# Mutations in a nanobody against a Hyphomicrobiales response regulator

The target is a response regulator from Hyphomicrobiales.

Target sequence: MRTIDMSALSVLVADPNPYMVKIIRAMLRGYGITTIHEATDGAVALEAFKIHNVDIAIVDYALTTLNGIELTELLRGDEGSAHRYVPIIMLSAYTEKKRVVTARDAGITEFLRKPLCARDLYMRLLEVIENPRPFVQSAKYFGPDRRRQPDSNYADIERRAENTDDGFDSIHA

Starting nanobody, numbered sequentially along the chain: QVQLQESGGGLVQPGGSLRLSCAASGTIFSRSQMGWYRQAPGKERELVASIFSNPILIYAESVEGRFTISRDNVKNTLYLQMNSLKPEDTAMYYCRDALRNSWGQGTQVTVSS

Structure prediction before any mutation:
């Protein structure tokens, strides 16, 4: 396993279940992370971004007040703010394709199924840190490149940044 | 649009040192995920060192303890200090802004006796 010093990382954990928040905090502390911000609803989570420097957010899909999707959309839509680029790991006990696609289209960075183990969370954090996805902008989307690429070294900048070549509608649309 | 320009490559003997620089424009450096990658002939491009968020630093195992990544947010410049250079460090070295997927043109580092 590759060794990374995560001790200076600032992480937000947002989950409506306070026992889940405690479990995730314990995992993060086991990785050496000591700056951990906790939220049990989406409004508290959103406020944390205003108050703190958050390097990575771990967000439950089914947050209250603002769900994980709504929270993500607000962050990605906040033009001019640095937290617009924050990596978001979304957690859900439900991983049906419709739910995963909805989360991806909201602009999440990674999707992770519950129940969690410490190793799977660690490996997802490594992926986010070591293999960042470039952000892309279109009329309806701002967020990480939605294609799943396990190797970050070979991104084609021109094709990824300009992922459409539909130059013309069907002539007189 | 991010513009990246590397400098500081060259020919050195084993055990020598070089300092690479990458000048960046069009990015907010303090929140960018900046890094150095290298590509040796016939090999795939690989991560050497990166800054995920200030101050999280990431090094490839092959360079840990010998290379130091740093950045100057006032000058918008990323650095790679390379010490104790070995022949296997010979490669084209590239600067990257990972979030915007922008690459520099590269600077050649050659370590030979």
């Amino acid at each position: 396993m590759r060794t990374i010093d995560m001790s200076a990382l600032s992480v937000l954990v947002a989950d409506p279940n306070p026992y889940m928040v405690k479990i995730i905090r314990a995992m993060l502390r086991g990785y050496g992370i000591t700056t951990i911000h906790e939220a049990t609803d989406g409004a508290v989570a959103l406020e944390a971004f205003k108050i703190h420097n958050v390097d990575i957010a771990i967000v439950d899909y089914a947050l209250t007040t603002l769900n994980g999707i709504e929270l993500t959309e607000l962050l990605r839509g906040d033009e001019g703010s640095a937290h617009r680029y924050v990596p978001i790991i979304m957690l859900s006990a439900y991983t049906e394709k419709k739910r995963v696609v909805t989360a991806r289209d909201a602009g999440i960075t990674e999707f992770l199924r519950k129940p969690l183990c410490a190793r799977d969370l660690y490996m997802r954090l490594l992926e986010v840190i070591e293999n960042p996805r470039p952000f892309v902008q279109s009329a309806k989307y701002f967020g990480p490149d939605r294609r799943r690429q396990p190797d970050s070294n070979y991104a084609d900048i021109e094709r990824r940044a300009e992922n459409t070549d539909d130059g013309f509608d069907s002539i007189h649309a | 649009q991010v513009q990246l320009q590397e400098s500081g490559g060259g020919l050195v003997q084993p055990g020598g040192s070089l300092r690479l620089s990458c000048a960046a424009s069009g990015t907010i450096f303090s929140r960018s995920q900046m890094g150095w990658y290298r590509q040796a002939p016939g090999k795939e491009r690989e991560l050497v060192a990166s800054i995920f968020s200030n101050p999280i630093l990431i090094y490839a195992e092959s360079v840990e303890g010998r290379f130091t990544i740093s950045r100057d947010n006032v000058k918008n410049t990323l650095y790679l200090q390379m010490n104790s250079l070995k022949p296997e460090d010979t490669a084209m070295y590239y600067c990257r802004d990972a979030l915007r997927n922008s690459w520099g043109q590269g600077t050649q580092v050659t370590v030979s006796s």

Every structure and binding outcome described here was computed rather than measured.

## S53D and L99E

Introduced into the binder, S53D and L99E lowered predicted affinity. No reliable pose emerged. In the starting design, which remained the current lead, S53 in CDR2 hydrogen-bonded to target D55, while L99 in CDR3 lay against target Y85 and F135. Carboxylates plausibly suited neither the acidic nor the aromatic surroundings.

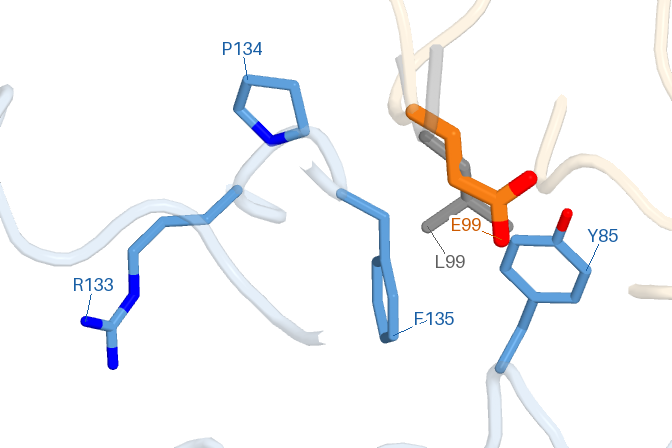
L99E near target Y85, P134 and F135, with the old side chain gray, the new one orange and target residues blue. These views use one predicted model apiece and draw its polar contacts as dashes; the text follows the consensus of the predictions, so the two can differ.

## A98I and N101G

With A98I and N101G in CDR3, affinity was predicted to rise sharply. Like alanine, I98 rested on target P132, whereas G101 only grazed target P134, which asparagine had packed against. Fuller nonpolar cover of P132 or a more flexible loop may have helped, but the effects were not separated. This design became the current lead.

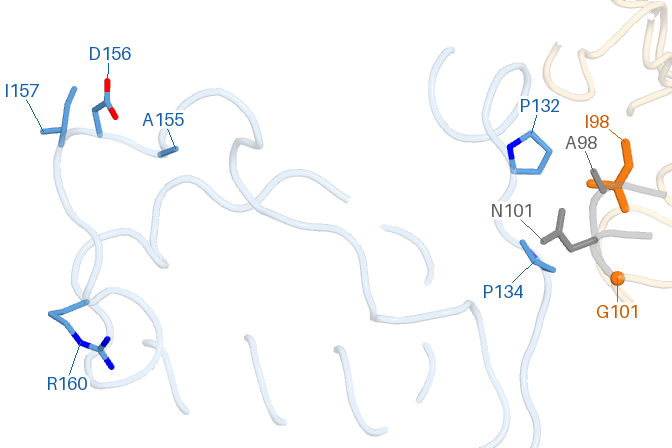
A98I and N101G with target residues including P132 and P134.

## R31K and I98T

The complex bearing R31K and I98T was likely looser than with the current lead, so both were dropped. In CDR1, K31 kept arginine's contact with target A82 and added a hydrogen bond to target N53. T98 still met target P132, though a smaller, more polar side chain may have covered the ring less well.

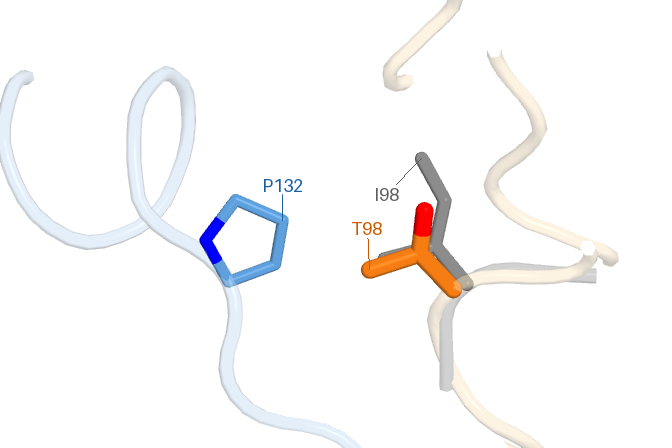
I98T beside target P132.

## S53D and L99F

Together, S53D and L99F compromised predicted affinity and were not kept. F99 preserved leucine's packing on target Y85 and F135 and its backbone hydrogen bond to F135. S53 had brushed target L9 and D55, but D53 found no stable partner, perhaps repelled by D55. Nearby, binder Q33 and N54 gained hydrogen bonds to the target backbone, while F52 lost target I56 and P55 lost target A8.

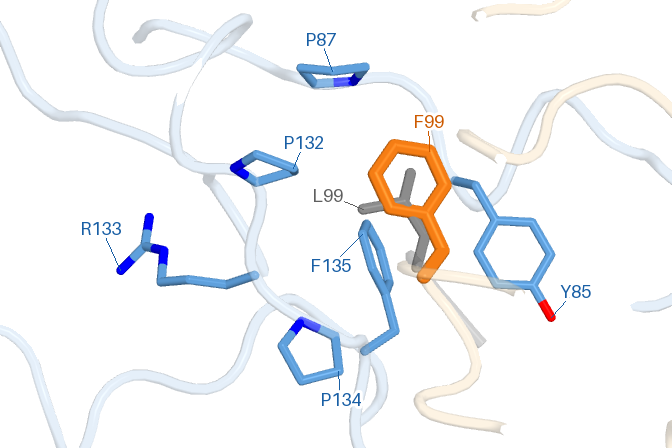
L99F among target Y85, P87, P134 and F135.

## F52I and P55W

With F52I and P55W in CDR2, expected affinity fell steeply, and the pair was discarded. F52 had spanned a hydrophobic patch of target L9, I56, P87, V128 and I129, of which isoleucine reached only I129. W55 merely kept proline's contact with target A8. Losing the ring at 52 seemed the likelier cause.

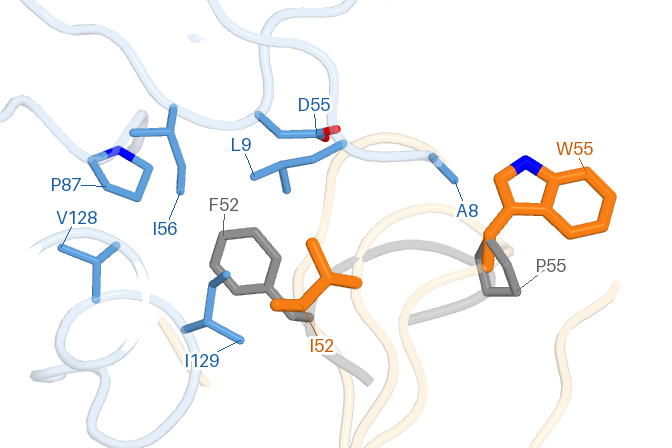
F52I and P55W facing target A8, L9, I56, P87, V128 and I129.

## R100Y

The R100Y complex was likely looser than with the current lead, so arginine stayed. R100 had packed against target Y85, whereas tyrosine hydrogen-bonded to it. The pose shifted, and binder S53 gained a hydrogen bond to target D55. These polar gains apparently did not make up for arginine's long side chain lying against the ring.

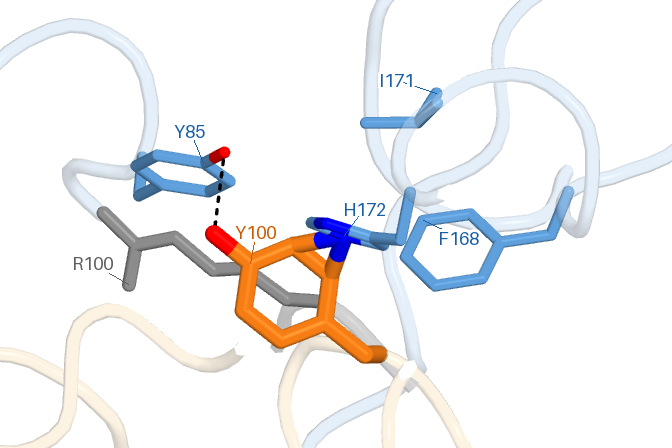
R100Y with target Y85, F168, I171 and H172.

## L99Y

Introduced alone, L99Y improved predicted affinity and gave the next lead. Tyrosine retained leucine's packing on target Y85 and F135 and the backbone bond to F135, and also reached target P87. Binder Q33 gained contact with target P132 and a hydrogen bond to the backbone of target I129, while F52 met target D55. The longer aromatic side chain probably filled this site more completely.

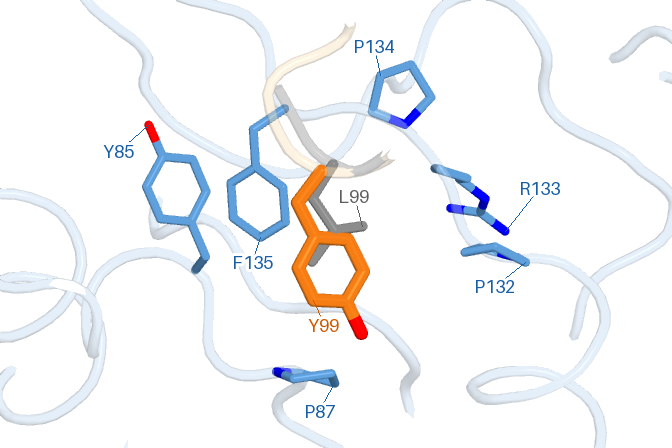
L99Y among target Y85, P87, P134 and F135.

## F29Y and P55K

With F29Y and P55K, affinity was predicted to increase, and both were carried forward. F29 in CDR1 had no lasting contact, but Y29 settled against target A82 and Y85. Where proline had skimmed target A8, K55 packed against it, hydrogen-bonded to its backbone and formed a salt bridge with target D55. Binder Y59 lost its backbone bond to target R2. Either the added packing or the charge pairing could have driven the gain.

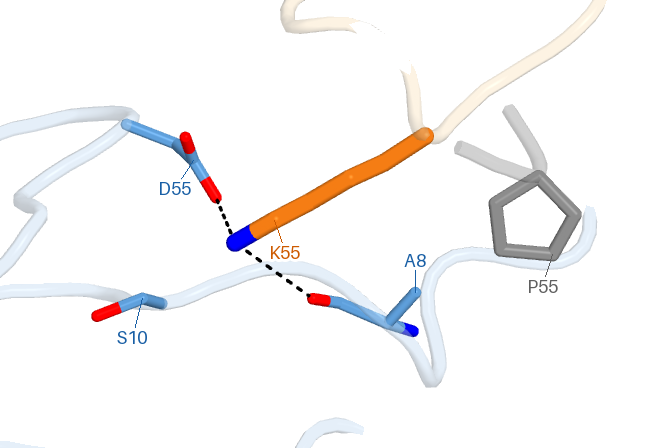
P55K beside target A8, S10 and D55.

## F52Y and R96P

The complex bearing F52Y and R96P was likely weaker, and the current lead stood. Y52 hydrogen-bonded to the backbone of target D55 but no longer packed on that residue or on target P87. In CDR3, P96 gave up arginine's faint contact with target P134. Binder Q33 also lost its bond to target I129.

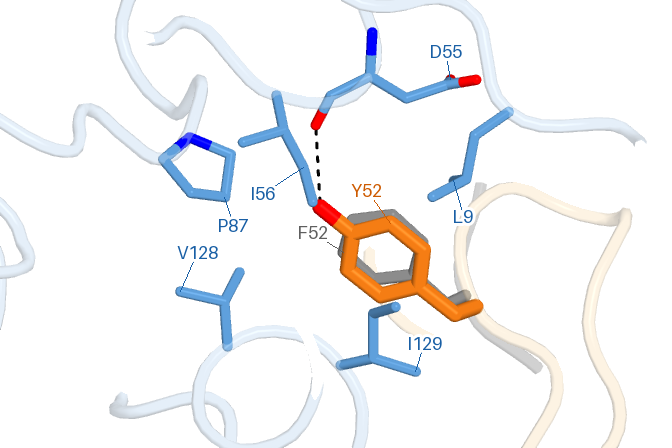
F52Y with target L9, D55, I56, P87, V128 and I129.

## I98N and R100V

I98N with R100V reduced predicted affinity, and neither was retained. N98 stayed on target P132 but offered it a polar amide. V100 replaced arginine's packing on target Y85 with glancing contacts to Y85, P134 and I171, and binder R31 lost a hydrogen bond to target N53. New packing by binder I58 and Y99 apparently did not compensate.

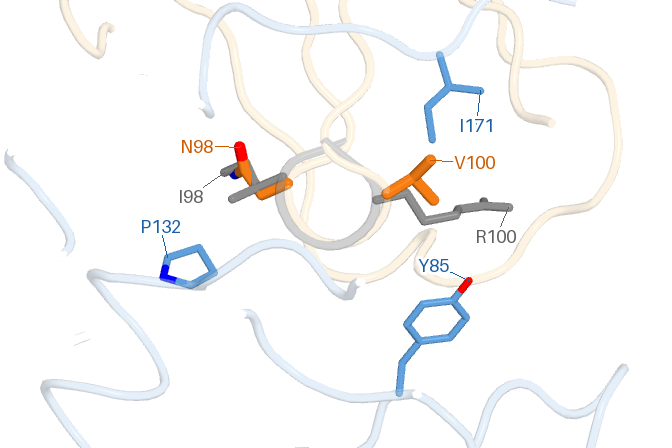
I98N and R100V near target Y85, P132 and I171, with the old binder superimposed on the new pose.

## S32N

With S32N, affinity was expected to stay about the same, so serine was kept. Neither side chain at this CDR1 position made steady contact with the target, which fitted the neutral result.

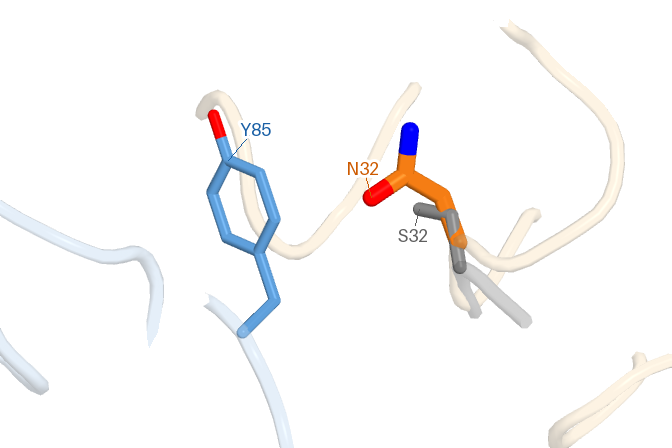
S32N with target Y85.

## Y29K and F52Y

The complex with Y29K and F52Y was likely less tight than with the current lead, and both were rejected. K29 barely reached target A82 and lost target Y85, suggesting that lysine was a poor substitute for a ring. Y52 again bonded to the backbone of target D55, this time keeping most of phenylalanine's packing.

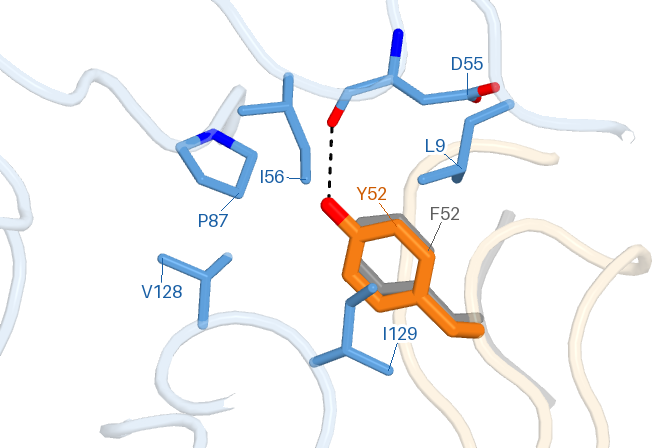
F52Y against target L9, D55, I56, P87, V128 and I129.

## I56F and R100L

Introduced together, I56F and R100L severely compromised predicted affinity and were set aside. In CDR2, binder I56 had rested on target L9 and I129. Phenylalanine left L9 for target I4, D5 and M6 while keeping I129, perhaps being too bulky for the original seat. L100 still packed on target Y85 but lacked arginine's reach and charge. Either mutation could have been responsible.

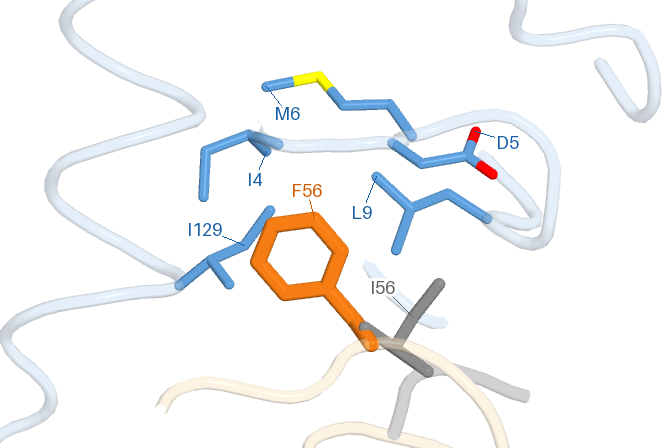
Binder I56F with target I4, D5, M6, L9 and I129.

## F52Y

With F52Y alone, affinity was predicted to decrease, so phenylalanine stayed. Tyrosine kept its packing on target L9 but lost D55, I56, P87 and I129. The amount of packing lost varied among the Y52 designs, but all formed the hydrogen bond to the D55 backbone and all fared worse. That bond probably did not repay the cost of placing a hydroxyl in a largely nonpolar site.

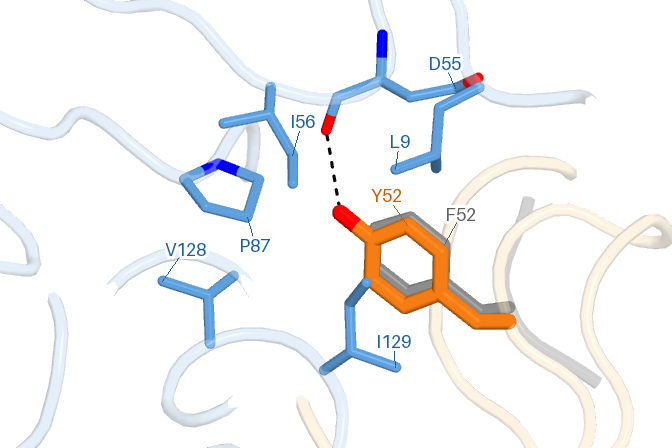
F52Y amid target L9, D55, I56, P87, V128 and I129.

## Q33P and I56V

The complex bearing Q33P and I56V was likely tighter, and this design became the current lead. P33 in CDR1 kept glutamine's contact with target P132 but gave up its hydrogen bond to the I129 backbone. V56 covered target L9 and I129 as isoleucine had. Binder Y29 gained a hydrogen bond to the backbone of target A82, and K55 reached target L9. A stiffer CDR1 or a smaller residue at 56 may have let these neighbors seat better.

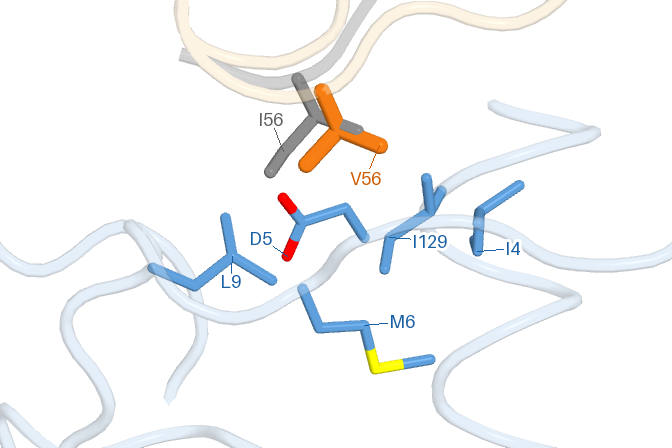
Binder I56V with target I4, D5, M6, L9 and I129.

## F52L and R100Y

F52L with R100Y gave a far lower predicted affinity and was not adopted. Leucine only skimmed target L9 and I129, leaving the rest of phenylalanine's patch behind. Y100 packed on target Y85 without the hydrogen bond arginine made in the current lead. Binder K55 lost its packing on target L9 and D55, and V56 lost target I129, suggesting that F52 helped seat the surrounding loop.

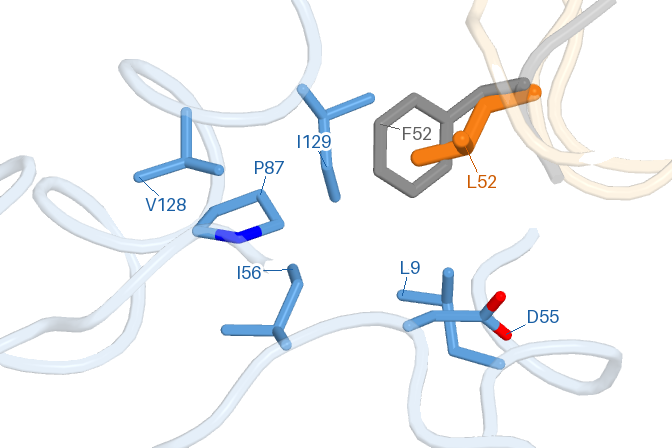
F52L facing target L9, D55, I56, P87, V128 and I129.

## The resulting design

The best design carried F29Y, Q33P, P55K, I56V, A98I, L99Y and N101G. It was predicted to bind far better than the starting nanobody, with a confidently modelled interface.

Final sequence: QVQLQESGGGLVQPGGSLRLSCAASGTIYSRSPMGWYRQAPGKERELVASIFSNKVLIYAESVEGRFTISRDNVKNTLYLQMNSLKPEDTAMYYCRDIYRGSWGQGTQVTVSS

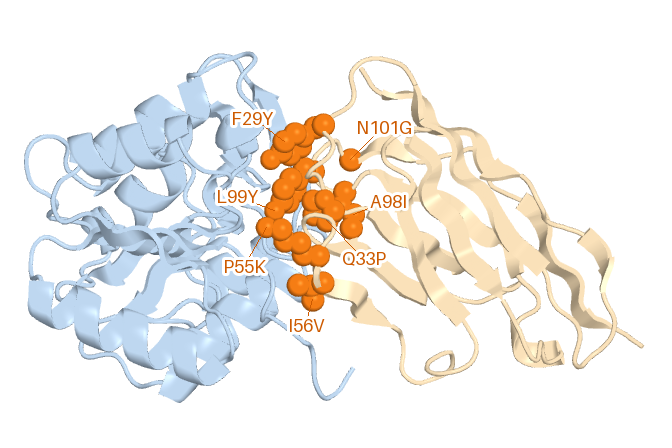
The whole final complex, with the target pale blue, the binder pale orange and side chains that differ from the start as orange spheres.

## What the predictions favored

The predictions favored phenylalanine at binder position 52, over target L9, I56, P87, V128 and I129, with compact aliphatic residues at 56 and 58 also covering I129. In CDR3 they favored tyrosine at 99, against target Y85 and F135 and backbone-bonded to F135, and arginine at 100 on Y85. Both preferences were supported by single mutations.

Paired mutations pointed, less firmly, to tyrosine at 29 against target A82 and Y85, to nonpolar I98 and P33 on target P132, and to glycine at 101. Target D55 was best matched by positive or hydrogen-bonding partners, supplied by binder R31, S53 and K55.

The predictions disfavored tyrosine at 52 or 100. Designs with aliphatic residues at either position, acidic residues at 53 or 99, polar residues at 98, lysine at 29 or phenylalanine at 56 also did worse, although each carried a second mutation. Extra hydrogen bonds did not reliably improve predicted binding, particularly when they came at the expense of packing.